Q: The target is a YokE-like PH domain-containing protein from Lactobacillales.

Target sequence: MGLIVQHDEIISLLKKLDIYNGDELIIYVTLKVSQPLYVRMNYLNLDNYIVQGAWLAINDNDIKILPVNQLGKLIDDVSVICQDDIDDFSIKKNLLLYTISIADLKGSVVQFRVSSKVLGNKKHHEDFLKLLNKMR

Starting nanobody sequence: DVQLVESGGGLVQAGGSLRLSCAASGFLFAFSYLYWGRQAPGKGREWVSGISGKGGKTAYASSVKGRFTISRDNAKNTLYLQMNNLKPEDTALYYCAKVLQSQGGKIYWGQGTQVTVSS

The two are predicted to dock like this:
């Protein structure tokens, strides 16, 4: 976790790829090992990289997944899950961490772990709290 | 924890209208397919209508199509069912539901709100 990727860097990548909407909540997550799907959502391309973590950029229209490499640097291979393809988005607290589960209509599920705070990234905490509040 | 709380039921004359509401919490509302179901006295539950997360996809049972309108307000985490031209056969306990296709069709039901249509 020695990396301090800032929201401006994530926003810059989304703008470069012409997929920035301006209302995204942006949080850092790690891949939960328990069920990376053998049938992946069309927009989760994890096969090209050794991926342990990602940034999620979330709004009401889609979820963008910005994987990071083993050094925590952003990879230019961004996946998008459109809202119309999502069956469920849930967040469950489990002791000190949260689990985010995203299920598509085809039955595929991807899970992430998320900490409330990320060292060196204050905006992660702010956006994560906003995300939790949208579930109230 | 998923919570679904229905309201807006009541007694109405045939030909009348009611609007049901379902207040939801415990999940990201905008990303969830949501449904209305109903249970008439002495019968099993039946599906009435469903709506996608943004509201762009809707479905209706044939018995209510053209009379009922499902809608949602994602800013208020609220699902609605506008029921027009009500008939005595619409008398039922109406339930809001969240169905998880990815979990084998697991269903979360609300407590229900009673609609009674008199002749």
């Amino acid at each position: 976790m020695g990396l301090i990727v800032q929201h401006d860097e994530i926003i810059s990548l989304l703008k470069k790829l012409d997929i920035y909407n301006g209302d995204e909540l942006i949080i850092y997550v790690t891949l939960k090992v328990s069920q990376p799907l053998y049938v992946r959502m069309n927009y989760l391309n994890l096969d090209n990289y050794i991926v342990q973590g990602a940034w999620l950029a979330i709004n009401d229209n889609d979820i963008k997944i910005l994987p990071v490499n083993q050094l925590g640097k952003l990879i230019d291979d961004v996946s998008v899950i459109c809202q119309d393809d999502i069956d469920d988005f849930s967040i469950k607290k489990n002791l000190l961490l949260y689990t985010i589960s995203i299920a598509d209509l085809k039955g595929s599920v991807v899970q992430f772990r998320v900490s409330s705070k990320v060292l060196g990234n204050k905006k992660h905490h702010e956006d994560f709290l906003k995300l939790l509040n949208k579930m109230r | 924890d998923v919570q679904l709380v229905e309201s807006g039921g009541g007694l109405v004359q045939a030909g009348g209208s009611l609007r049901l509401s379902c207040a939801a919490s415990g999940f990201l509302f905008a990303f969830s397919y949501l449904y209305w179901g109903r249970q008439a006295p002495g019968k099993g539950r039946e599906w009435v209508s469903g709506i996608s997360g943004k509201g762009g996809k809707t479905a209706y049972a044939s018995s209510v199509k053209g009379r009922f309108t499902i809608s949602r307000d994602n800013a208020k985490n609220t699902l609605y069912l506008q029921m027009n031209n009500l008939k005595p056969e619409d008398t039922a306990l109406y339930y809001c539901a969240k169905v998880l296709q990815s979990q084998g069709g697991k269903i979360y039901w609300g407590q229900g709100t009673q609609v009674t249509v008199s002749s």

A: Every structure and outcome here is a model's prediction, and none is a laboratory measurement.

Q: The binder's Q101, in CDR3, rests against the target's D87 and makes a backbone hydrogen bond to it. What does Q101H do?

A: Predicted binding is about the same, so the starting design remains the running best. Histidine hydrogen-bonds to D87 and also touches the target's D88 and A103, apparently without much benefit.

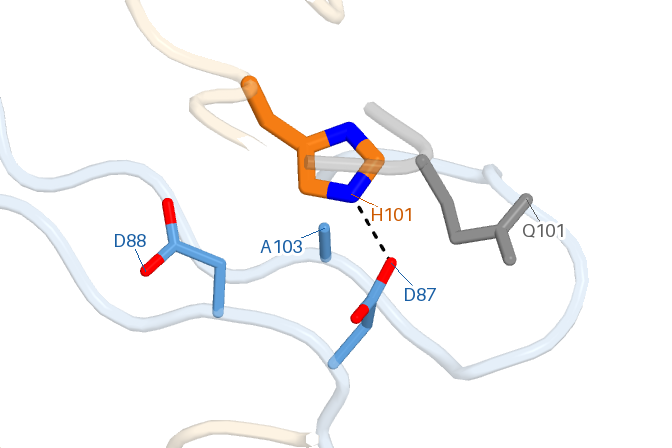
Q101H, with the old binder overlaid on the new pose, shows the old side chain in gray, the new in orange and target residues D87, D88 and A103 in blue. Each close-up shows one of several predicted models, with close polar atoms joined by dashes; the discussion ignores those that don't recur across predictions.

Q: In CDR1, the binder's G26 shares a backbone hydrogen bond with the target's M135. How does G26D fare?

A: This candidate is predicted to bind more tightly and becomes the running best. The bond to M135 stays, binder residues F27 and F31 gain backbone bonds to the target's M135 and F89 respectively, and the binder's L28 reaches the target's I91. Aspartate is less flexible than glycine, so it may steady the loop.

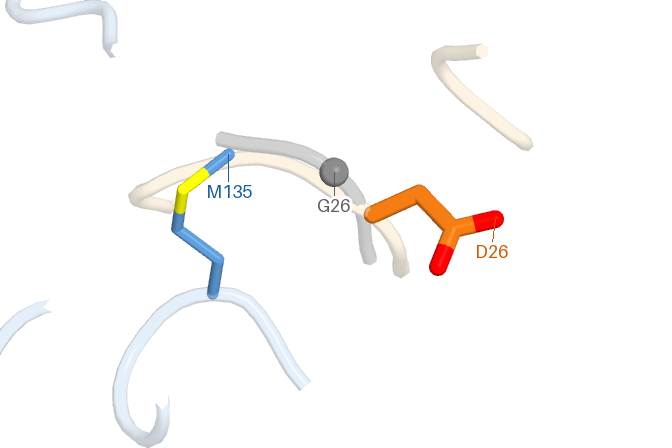
G26D is shown beside target residue M135.

Q: The binder's Y33, also in CDR1, lies against the target's D87 and L105, bonding backbone to backbone with D87. What about Y33R?

A: By the model, it is far less likely to bind, and it is set aside. No reliable placement emerges, so new contacts are unknown. Arginine may be a poor replacement for an aromatic ring beside leucine, even with an acid nearby.

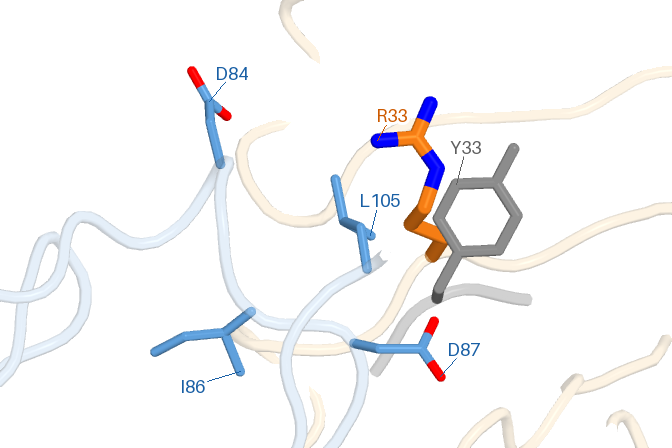
Y33R appears with target residues D84, I86, D87 and L105.

Q: K98 in the binder's CDR3 forms a salt bridge with the target's D88. What happens with K98N?

A: Binding becomes much less likely in the prediction, so lysine stays. The model cannot dock this candidate with confidence. Asparagine is short and neutral, which suggests that the lost charge pair matters.

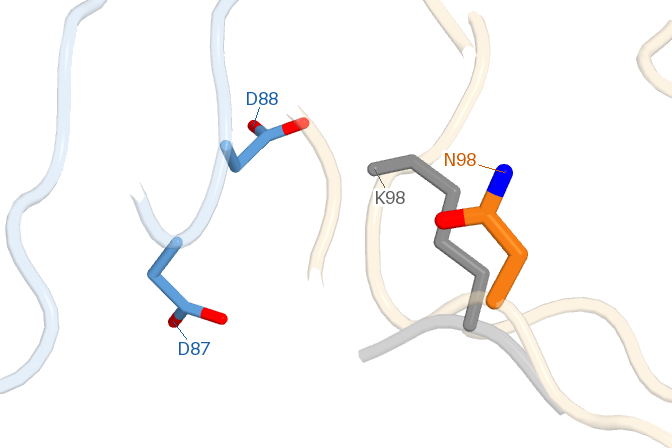
K98N is laid onto the earlier design's pose near target residues D87 and D88.

Q: The binder's S102, in CDR3, only grazes the target's D88, S90, S101, V109 and Q111. How does S102M compare?

A: The model rates it far less likely to bind than the running best, and it is dropped. Its position on the target is uncertain, though methionine could be too bulky for this spot.

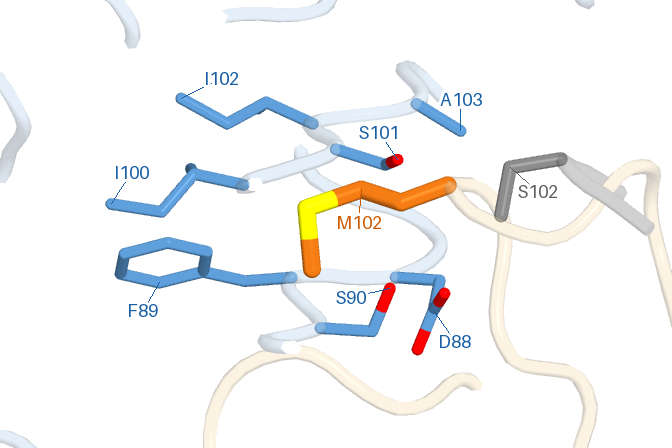
S102M is laid onto the earlier design's pose among target residues including D88, S90 and S101.

Q: In the running best, the binder's Q101 just brushes the target's D87 and A103. What comes of Q101R?

A: Tighter binding is predicted, and the substitution joins G26D in the running best. Arginine lies along D87 and forms a salt bridge with it, while the binder's S102 gains a hydrogen bond to the target's D88. A long, positive side chain seems to suit this acidic strand.

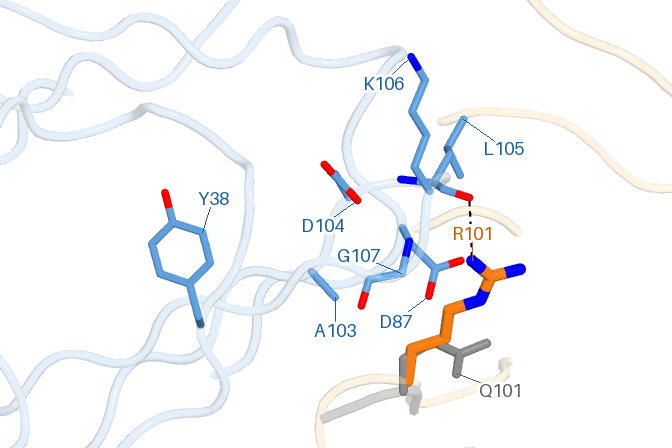
Q101R is shown with target residues including D87, A103 and L105.

Q: F31 in the binder's CDR1 nestles among the target's I58, I63, Q83, I86 and F89. What is the effect of F31V?

A: The candidate is much less likely to bind, by the model, so phenylalanine is kept. There is no dependable structure to inspect, but valine is probably too small to fill this mostly hydrophobic patch.

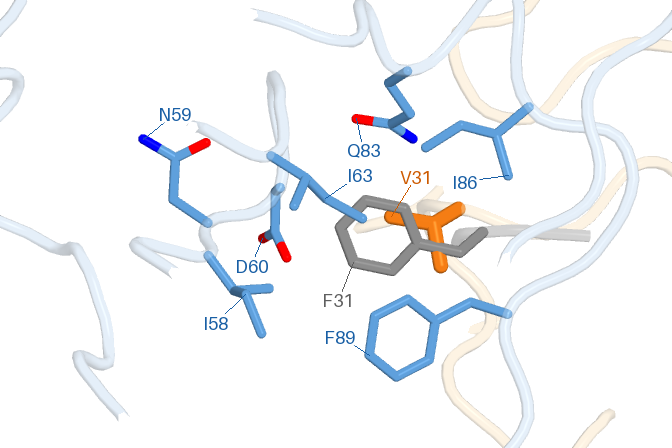
F31V appears among target residues including I58, I63, Q83, I86 and F89.

Q: The binder's R101 now has that salt bridge to the target's D87. What does R101V give?

A: It is predicted to bind far more weakly, and arginine stays. Valine makes only a backbone hydrogen bond to D87, and the binder's S102 loses its bond to the target's D88. Removing the charge pair is the likely cost.

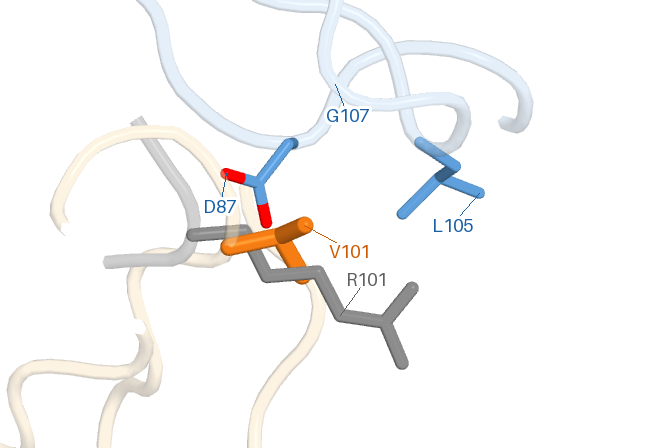
R101V, with the old binder overlaid on the new pose, is shown near target residues D87, L105 and G107.

Q: And Y33K, replacing the binder's tyrosine that leans on the target's D87 and L105?

A: Much weaker binding is predicted, leaving the running best unchanged. Lysine keeps the backbone bond to D87 but loses the ring's packing. In the binder's CDR2, S52 and G56 lose contacts with the target's D84, and K57 loses its salt bridge to the target's D85. Together with Y33R, this suggests that positive charge cannot replace the ring.

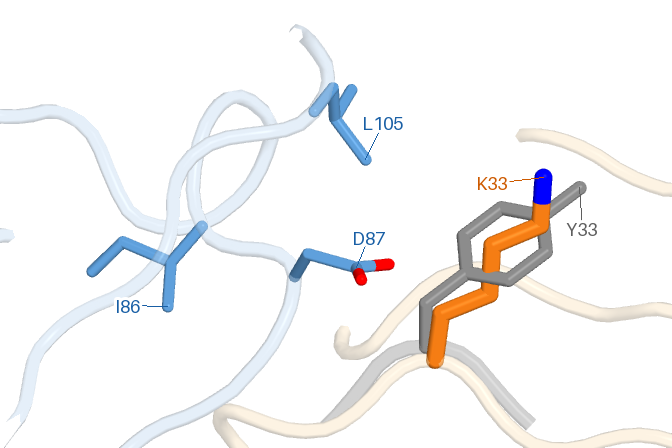
Y33K is drawn with target residues I86, D87 and L105.

Q: The binder's S32, in CDR1, has only glancing contact with the target's D87. How does S32A turn out?

A: It is predicted to bind more weakly and is not kept. Alanine has no consistent target contact, and the binder shifts: its D1, D26 and F27 meet the target's K92, I91 and S90 respectively. Meanwhile, binder L28 leaves target I91, binder F31 leaves target I58, and binder Y33 loses its backbone bond to D87. Serine may help hold the loop's shape.

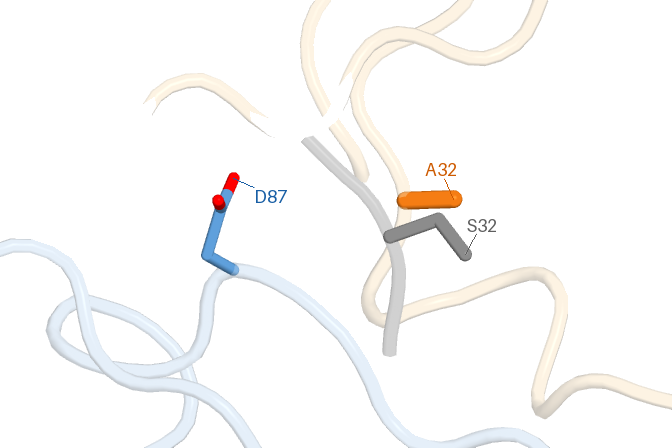
S32A is shown beside target residue D87.

Q: In CDR2, the binder's K54 hydrogen-bonds to the target's N61, touches its Q83 and makes a backbone bond to its D84. What about K54N?

A: The model expects far weaker binding, so lysine remains. Asparagine retains the Q83 and D84 contacts but not the bond to N61, perhaps because it is shorter. That alone hardly explains so large a drop, and losing positive charge near an acidic surface may contribute.

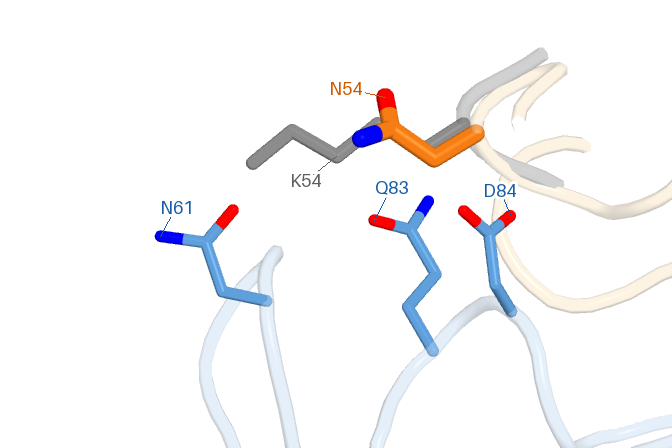
K54N appears with target residues N61, Q83 and D84.

Q: S52 in the binder's CDR2 sits against the target's D84 and hydrogen-bonds to it. What does S52R do?

A: It makes binding far less likely, by the model, and is discarded. No convincing arrangement of the complex is found. Arginine could pair with aspartate in principle, but it may not fit where serine does.

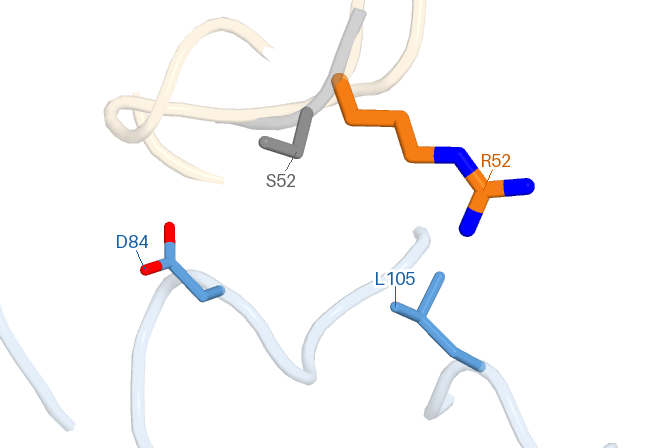
S52R is drawn near target residues D84 and L105.

Q: Returning to the binder's R101, paired with the target's D87, how does R101L fare?

A: This candidate is predicted to bind much more weakly, so the running best stands. Leucine still touches D87 but cannot form a salt bridge. As with valine, a hydrophobic side chain seems a poor partner for this acid.

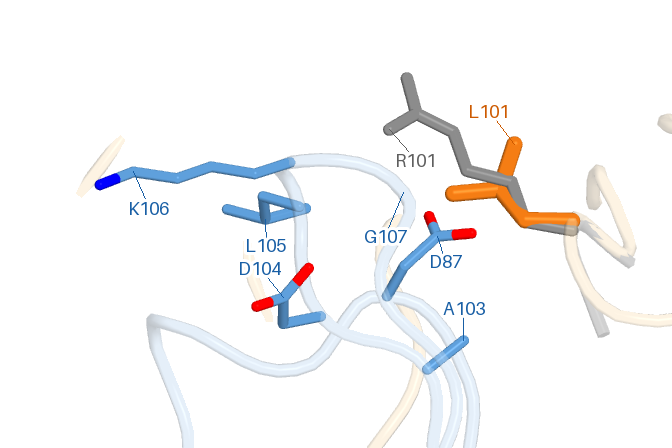
R101L is shown with target residues including D87, A103 and L105.

Q: The binder's V99, in CDR3, scarcely reaches the target's D87 and D88. What follows from V99G?

A: Predicted binding is far weaker, and valine is retained. Glycine still skims D87, but the bond between the binder's S102 and the target's D88 disappears. The direct contacts explain little, though valine may brace the loop.

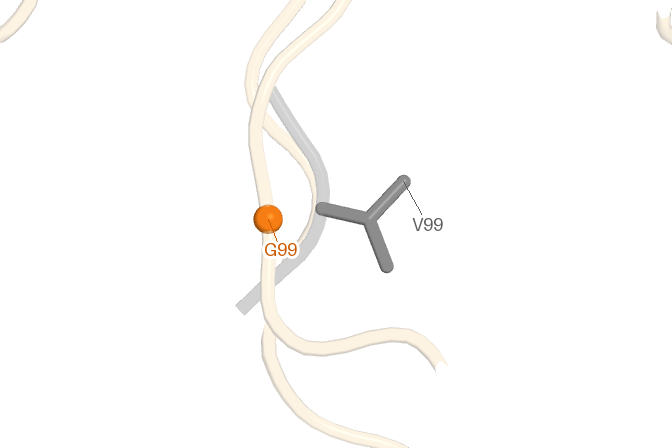
V99G is shown with no target residue close enough to be drawn.

Q: G53 in the binder's CDR2 lightly touches the target's Q83 and D84. What happens with G53R?

A: The model predicts weaker binding, so glycine stays. Arginine forms a salt bridge with D84 and hydrogen-bonds to the target's backbone at Q83, D84 and I86. However, the binder shifts, gaining and losing the same contacts elsewhere as with S32A. The disturbance to CDR1 appears to outweigh the local gains.

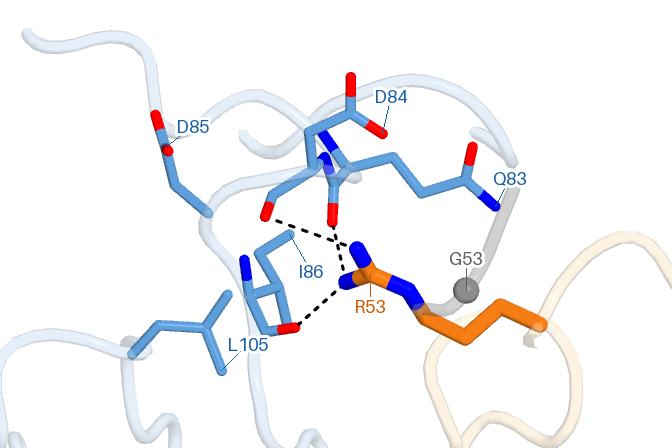
G53R appears among target residues Q83, D84, D85, I86 and L105.

Q: In the running best, the binder's S102 hydrogen-bonds to the target's D88. How does S102G compare?

A: It is predicted to bind more tightly and becomes the running best. Glycine gives up the D88 bond and makes a backbone hydrogen bond to the target's Q111. Having no side chain may let the loop settle closer, which also fits the result with bulky methionine.

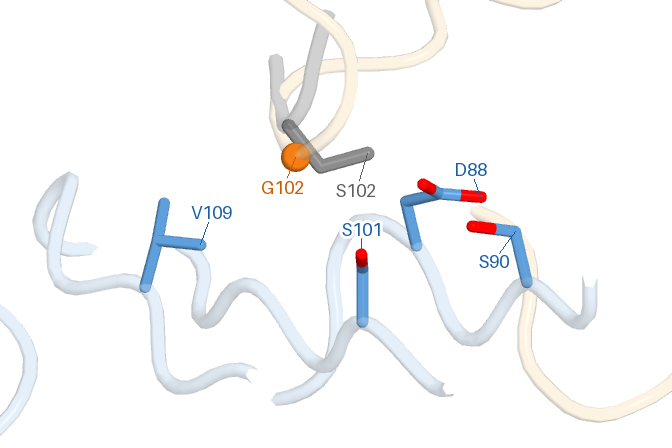
S102G is drawn with target residues D88, S90, S101 and V109.

Q: Which design is best overall?

A: The one carrying G26D, Q101R and S102G. It is predicted to bind far more tightly than the start, although confidence in its modelled interface is only moderate.

Final sequence: DVQLVESGGGLVQAGGSLRLSCAASDFLFAFSYLYWGRQAPGKGREWVSGISGKGGKTAYASSVKGRFTISRDNAKNTLYLQMNNLKPEDTALYYCAKVLRGQGGKIYWGQGTQVTVSS

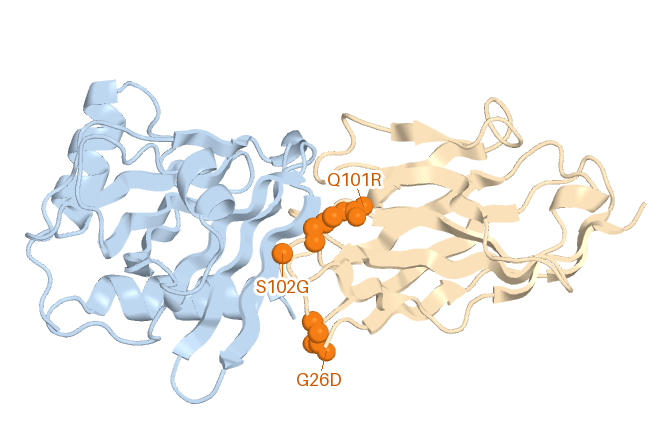
The whole final complex shows the target in pale blue and the binder in pale orange, with side chains that differ from the start as orange spheres.

Q: What does this target want from a binder?

A: The predictions favor hydrophobic anchors in CDR1. The binder's L28 meets the target's F89, I91, L131 and M135, its F31 puts a large ring into the patch around the target's I58 and I63, and its Y33 lays another against the target's L105. Aspartate is preferred to glycine at binder position 26, where the backbone pairs with the target's M135.

They also favor long, positive side chains at particular sites. Binder residues K57, K98 and R101 pair with the target's D85, D88 and D87 respectively, and the binder's K54 lies beside the target's Q83 and D84. Small residues suit other binder positions: serine at 52 and glycine at 53 and 102.

The predictions argue against shrinking the binder's F31, trading its Y33 for a positive residue, removing the charge at 54, 98 or 101, or adding bulk at 52, 53 or 102, even where an acid is within reach. They also favor keeping the binder's S32 and V99, which hardly contact the target but may support the loops that do.